Substitutions in a minibinder against a DUF2577 domain-containing protein

The target is a DUF2577 domain-containing protein from Paenibacillaceae.

Target sequence: MSINDAVKQIVKHSFEAQQLTKAMYGTVSSAEPLEVTIEQRFTITEEFLTVPEHLTSQELELEGKRIFLRRGLTVGDKLILLRSEGGSPYVVIGRLET

Starting binder sequence: GREELVELLRSRPRRLPSLPALRRFFSSVLRRAGVEVDDVDVDRVAIAVYRDDLERTREALREIFSEEALERVVRVARELS

Folding the sequences together gives this model.
């Protein structure tokens, strides 16, 4: 092992040990109440999830009619999430196309 | 063993009343015990403890640790308590 290789391993270990945010994948397993199964191992409920507004349903009521502008999360949606140390443990970044 | 770890983890919420603090405590115990556990499994235990869900906590600990690893984790958790 060269000195350069040893330095690279030390730097990599330091970043991994200090990593406060990690990208993860999940699947919506329930929409109401919202539940997301993380990497097919653990289902987390909405109090531990942060969902940005662009992933929530948006509708208007106009003259007694409902107009849907944006669909929310639905069962089967594949998600990318961030795992965070300093706040809500999981933040939904986005929905993946299948 | 497992029941002792459950009690040690449950006693921390009164002094560390946040999920991030529980995650950090449990992760530091694992690191010092030399036991590698996936972040998802750390969160599974931490969230179960945070919710005071004894059955989920016991289930997670049973599924995550061998008896040997559990003994090391308990020893470290006791020292850091």

All structures and binding effects described here come from computation, not from measurement.

The first variant combines D38→E and V40→W. In the starting binder, loop residue D38 forms a salt bridge with target R41, and V40, in helix 3, packs against target M24, R41 and F42. The pair is predicted to diminish binding, and no reliable bound structure emerges. Tryptophan may be too bulky for the space valine fills, though the longer acid at 38 could also be responsible. The starting design remains the incumbent, the best so far.

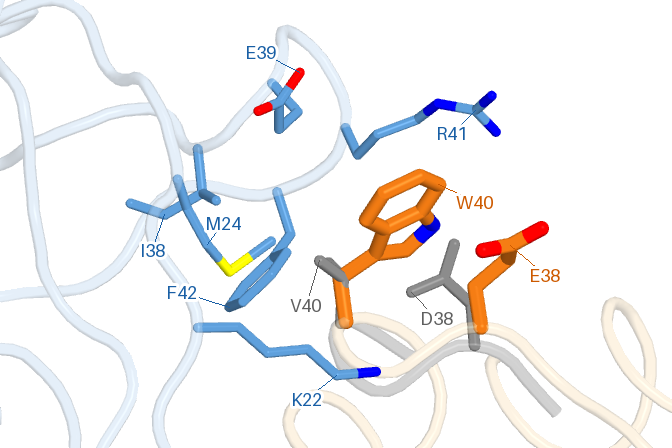
V40→W and D38→E near target M24, R41 and F42, with old side chains in gray, new ones in orange and target residues in blue. These views use one predicted model apiece and draw its polar contacts as dashes; the description keeps to bonds found in a majority of the models.

R44→M changes a helix 3 arginine that lies against target F42. This substitution is predicted to boost binding. Methionine packs against both F42 and R41 of the target, and binder V40 gains contact with target E39, although binder D38 loses its salt bridge. A flexible, uncharged side chain probably suits the phenyl ring while removing a positive charge from beside target R41. The incumbent now carries M44.

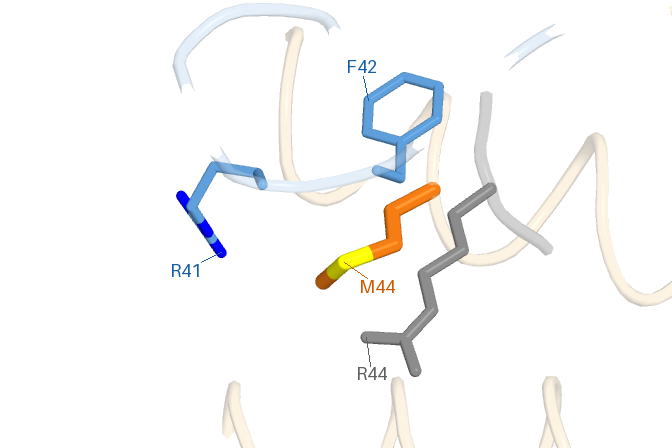
R44→M beside target R41 and F42.

In helix 2, P20→F replaces a proline that only grazes target E85 and G86. Predicted binding is essentially unchanged. The new ring lies along target loop residues E85, G86, G87 and P89, so a broader contact does not by itself bring an advantage. The incumbent keeps proline.

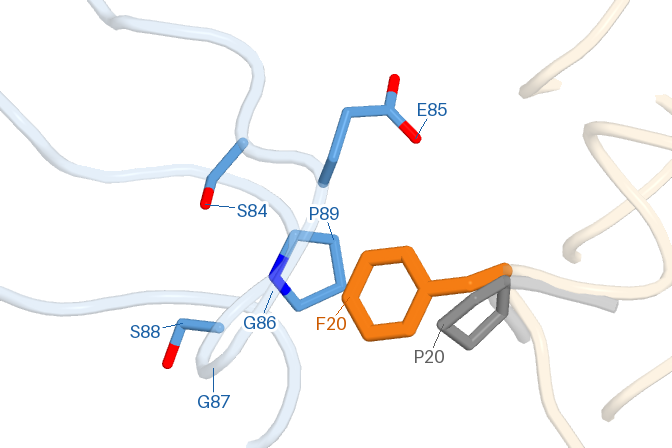
P20→F alongside the target loop from S84 to P89.

Binder R51, in helix 3, hydrogen-bonds to target T45 and rests on F48. With R51→K, binding is predicted to stay about level. Lysine keeps the F48 contact but drops the hydrogen bond, while binder D43 gains packing against target Y90. That hydrogen bond seems dispensable, at least when a long, positive side chain remains. The substitution is not kept.

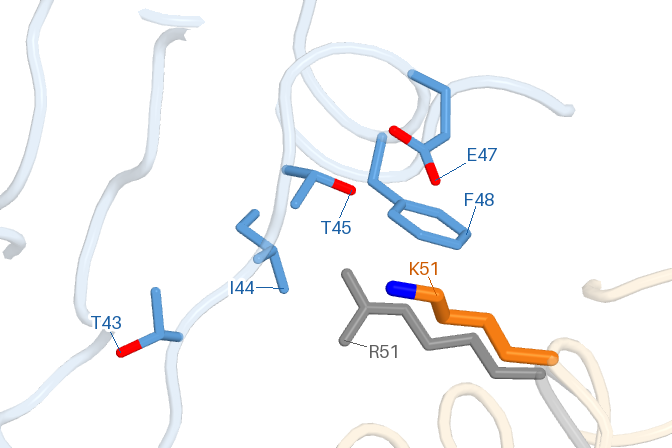
R51→K near target T45, E47 and F48.

The next variant pairs L19→I with V40→R. Binder L19, in helix 2, contacts target F48 and P89, and V40 sits among target M24, E39, R41 and F42. Together the substitutions are predicted to diminish binding sharply, leaving no dependable pose, and the incumbent stands. Arginine would bring bulk and positive charge next to target R41, while isoleucine branches closer to the backbone than leucine and may fit differently. Either could be the cause.

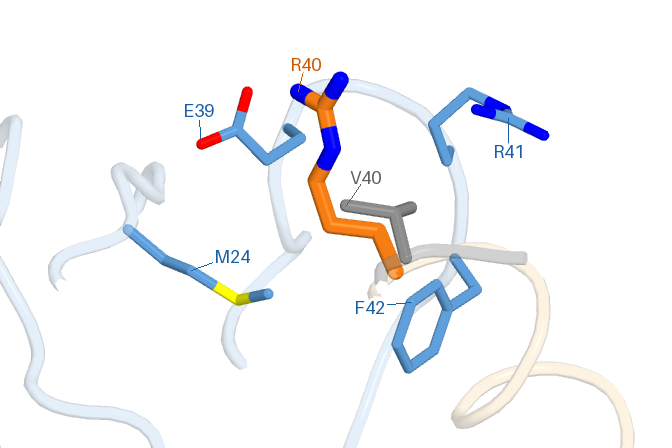
V40→R, laid onto the earlier design's pose, with target M24, E39, R41 and F42.

R12→I, D39→E and R56→E arrive together. Binder R12, in helix 1, has no consistent target contact, D39 in helix 3 forms salt bridges with target K22 and R83, and R56 in helix 4 brushes target R41 and F42. The combination is predicted to diminish binding and is set aside. Binder E39 preserves both salt bridges, P20 settles against target E85, and neither I12 nor E56 holds a contact. These contacts do not explain the loss.

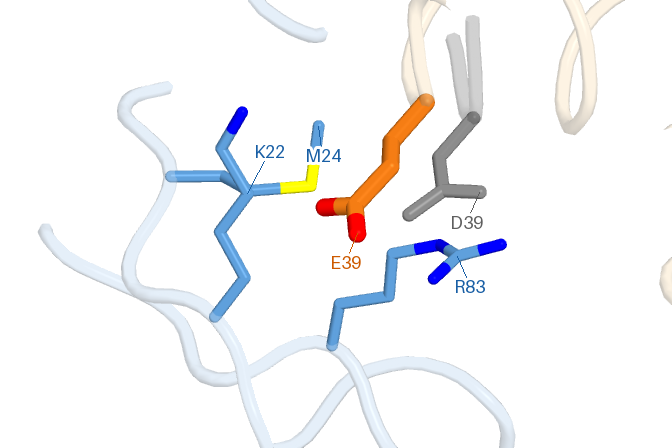
D39→E with target K22, M24 and R83.

Another variant makes Y50→L, R51→H and E63→I. Binder Y50 and R51 both lie on target F48, R51 also bonds to T45, and E63 in helix 4 is at the fringe of target R41. The model predicts diminished binding and cannot place the binder with confidence. Shortening both neighbors of F48 may uncover its ring, but the loss of the acid at 63 could matter too. The incumbent is unchanged.

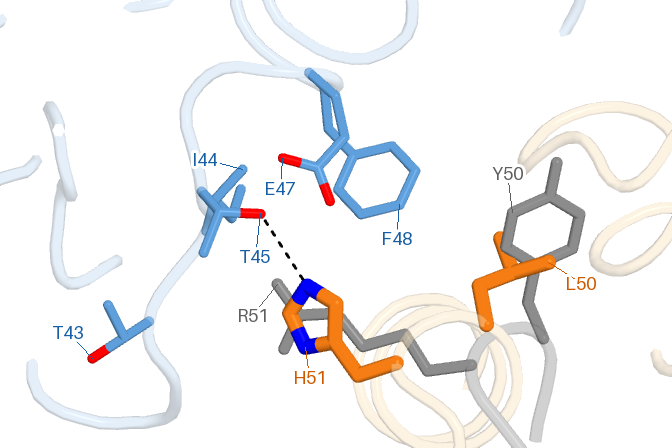
R51→H and Y50→L near target T45, E47 and F48.

D43→T is tested with R51→L and R56→E. Binder D43, in helix 3, packs against target F42 and R83, pairs with the charge of R83 and hydrogen-bonds to Y90. Binder R51 contacts target T45 and F48, while R56 is peripheral. Binding is predicted to diminish greatly, with no trustworthy pose, so nothing is carried forward. Threonine cannot replace the salt bridge of aspartate, a plausible cause that cannot be separated from the other two substitutions.

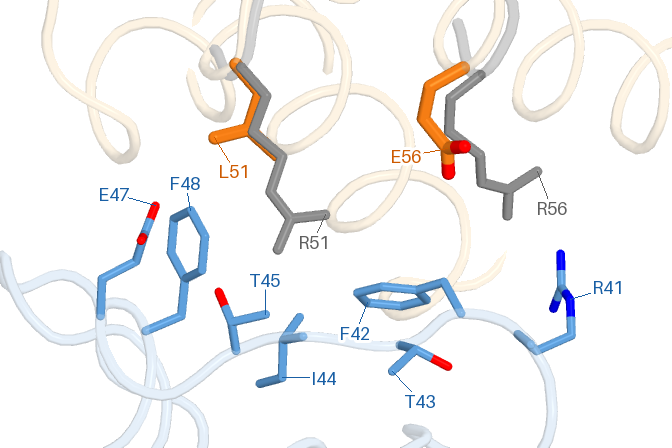
R51→L and R56→E, laid onto the earlier design's pose, with target R41, F42, T45 and F48.

M44→L, Y50→A and E63→D alter the binder's contact with target R41 and F42, its contact with F48, and a marginal approach to R41, respectively. A steep drop in binding is predicted, and the complex is too uncertain to read. Alanine removes the ring that covers target F48, and branched leucine may not follow methionine's path, but the individual effects are unknown. The incumbent holds.

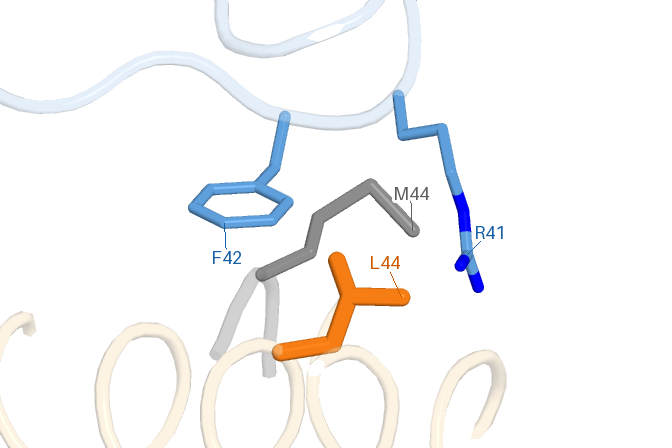
M44→L beside target R41 and F42.

Next come L19→F, P20→F and I47→Y. Binder L19 touches target F48 and P89, P20 skims E85 and G86, and I47 in helix 3 packs against F42 and F48. The three are predicted to boost binding, and all enter the incumbent. Binder F19 keeps leucine's partners, F20 spreads along the target loop from E85 to P89, and Y47 reaches target I44 as well as F42 and F48. Binder R23 gains a salt bridge with target E85 and D43 packs against Y90, while V40 leaves target E39 and R51 leaves F48. Larger rings probably cover this hydrophobic surface more fully. P20→F alone was neutral, which points toward the other two substitutions or to cooperation among them.

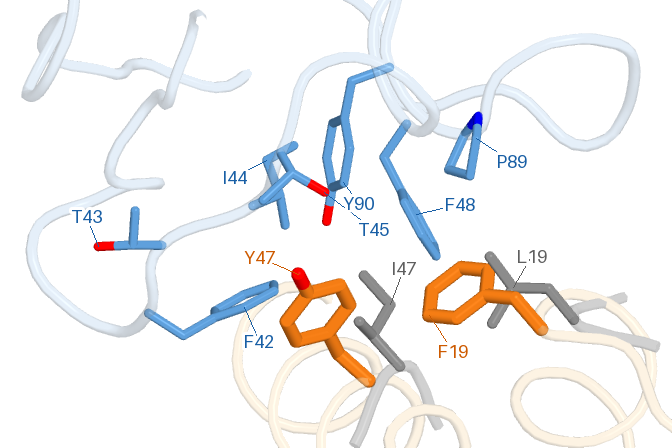
I47→Y and L19→F with target F42, I44, F48 and P89.

V42→D, R51→S and E63→Q are then combined. In the new incumbent, V42 in helix 3 scarcely reaches target R83, R51 forms a salt bridge with target E47, and E63 forms one with target R41. This variant is predicted to diminish binding severely, yields no credible pose and is dropped. It removes the charges behind two salt bridges and adds an acid beside the binder's own D41 and D43, any of which might be costly.

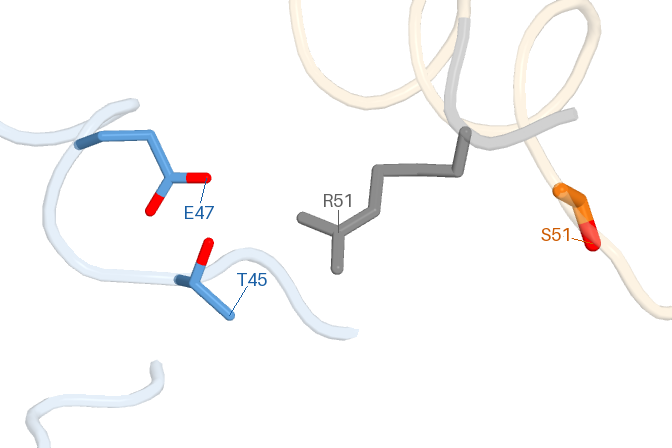
R51→S, laid onto the earlier design's pose, near target T45 and E47.

Y47→E replaces the binder tyrosine that spans target F42, I44 and F48. On its own, it is predicted to diminish binding. Glutamate still meets F42 and F48 but misses I44, and binder D43 no longer packs against target Y90. Binder D38 regains its salt bridge with target R41 but also approaches the like-charged E39. A charged group is probably a poor substitute for a ring on this nonpolar patch, and Y47 stays.

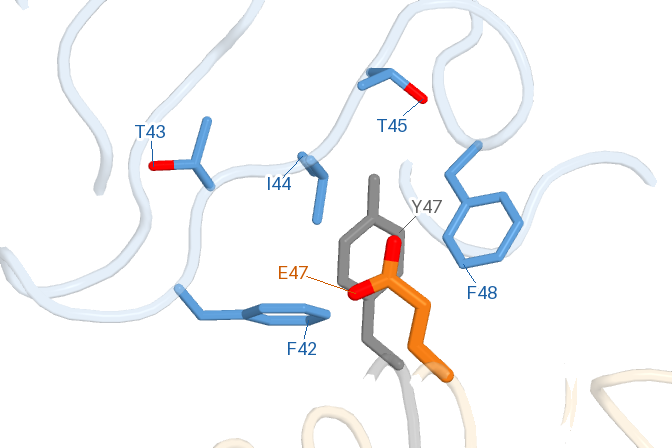
Y47→E against target F42, I44 and F48.

A further variant contains V42→D, D43→S and I64→T. Binder D43 engages target F42, R83 and Y90, whereas V42 only just meets target R83, and I64, in helix 4, only just meets R41. Predicted binding diminishes markedly, no well-defined complex is found, and the incumbent is retained. An acid at 42 apparently cannot rescue this combination. Losing D43 is a likely factor, though making two hydrophobic positions polar could also disturb the binder's fold.

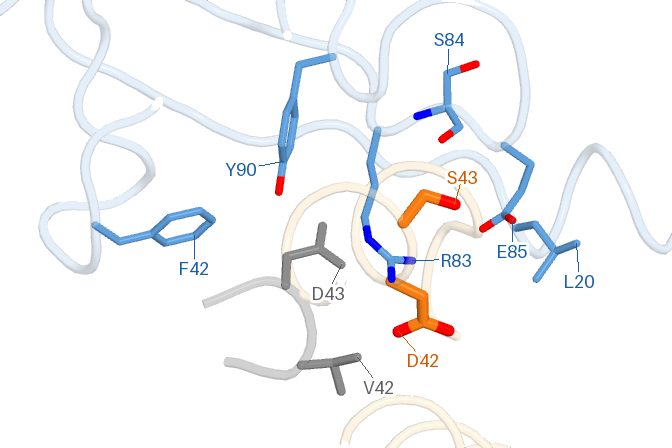
D43→S and V42→D, laid onto the earlier design's pose, with target F42, R83 and Y90.

R12→H and P13→K change two helix 1 residues that make no sustained contact with the target. They are predicted to boost binding, and both join the incumbent. Neither new residue holds a target contact, so the interface offers no explanation. Replacing proline might steady the helix, but that is conjecture and the two substitutions are not tested separately.

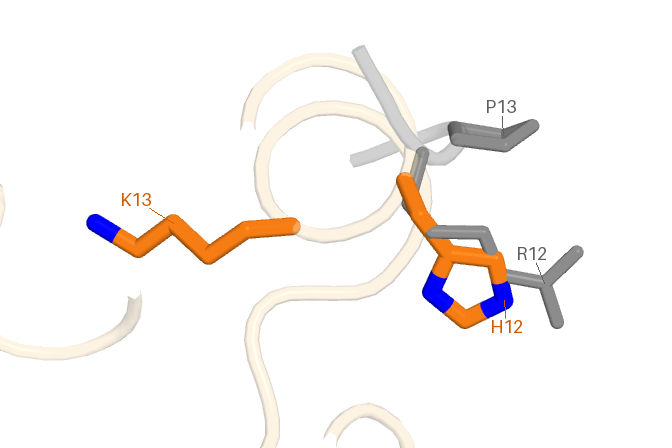
R12→H and P13→K, with no target residue close enough to be drawn.

R23→H acts on a helix 2 arginine that forms a salt bridge with target E85, hydrogen-bonds to the S84 backbone and packs against R83 despite their like charges. The prediction is for diminished binding. Histidine instead packs on target G86 and bonds to its backbone, and the binder shifts. Its F19 trades target P89 for S88, F20 leaves E85 and G86, Y47 bonds to the G87 backbone and R51 meets T43. Arginine's reach and charge probably help hold the binder in register with this loop, and the incumbent keeps it.

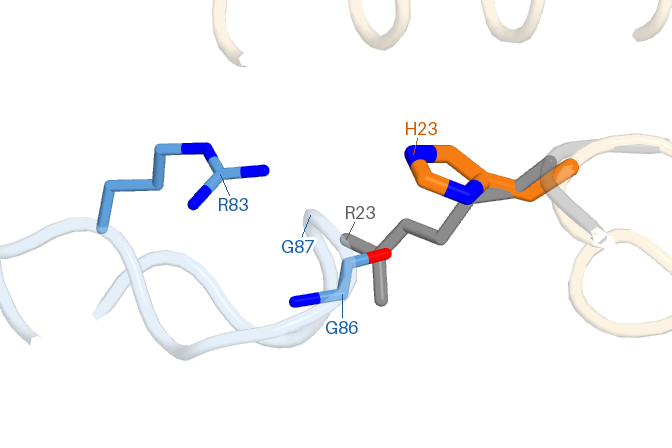
R23→H near target R83, G86 and G87, with the old binder laid onto the new pose.

R23→M is combined with D41→S and Y47→F. Binder R23 engages target R83, S84 and E85, D41 in helix 3 forms a salt bridge with target R41, and Y47 covers target F42, I44 and F48. The set is predicted to diminish binding substantially and is not adopted. Binder M23 retains only packing against target R83, S41 makes a hydrogen bond in place of the salt bridge, and F47 keeps all of tyrosine's partners. Binder F20 slides from target G86 and G87 toward R83 and S84, F19 gains Y90, and D39 stops packing on R83. The two lost salt bridges seem a likelier cause than the missing hydroxyl at 47.

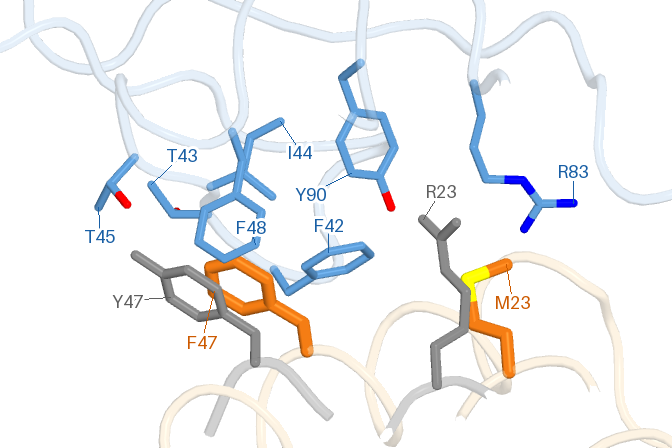
Y47→F and R23→M with target F42, I44, F48, R83 and Y90.

The best design overall carries R12→H, P13→K, L19→F, P20→F, R44→M and I47→Y. It is predicted to bind far better than the starting design, with a confidently modelled interface.

Final binder sequence: GREELVELLRSHKRRLPSFFALRRFFSSVLRRAGVEVDDVDVDMVAYAVYRDDLERTREALREIFSEEALERVVRVARELS

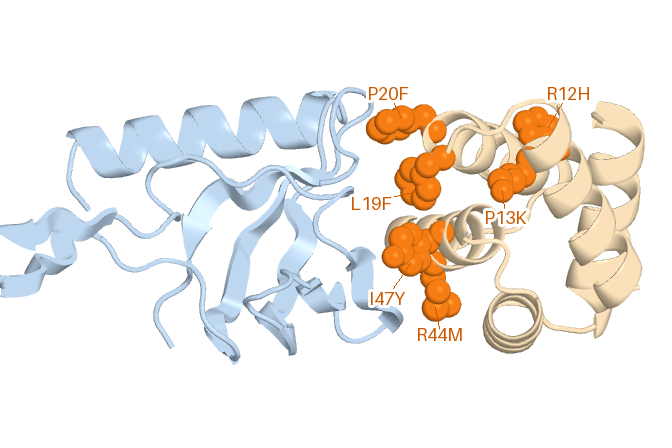
The final complex, with the target in pale blue, the binder in pale orange and side chains that differ from the start as orange spheres.

The predictions favor a binder that covers the target's hydrophobic F42, I44, F48 and P89 with nonpolar and aromatic side chains. Methionine is preferred to arginine at binder position 44, and tyrosine to glutamate at 47. Binder F19 and Y50 add cover for target F48, while F20 lines the neighboring loop, though it brings no gain alone. Compact V40 fits among target M24, R41 and F42.

Around this patch, the favored design matches the target's charges: binder D39 and D43 face target R83, D43 also bonds to Y90, D41 pairs with target R41, and R23 reaches target E85 and the S84 backbone. The clearest things to avoid are an acid at 47 and histidine in place of R23. Bulky residues at 40, smaller ones at 50 and loss of the acid at 41 or 43 also accompany weaker predicted binding, but only in combination with other substitutions. Away from the interface, the predictions favor H12 and K13 as a pair, for reasons the contacts do not reveal.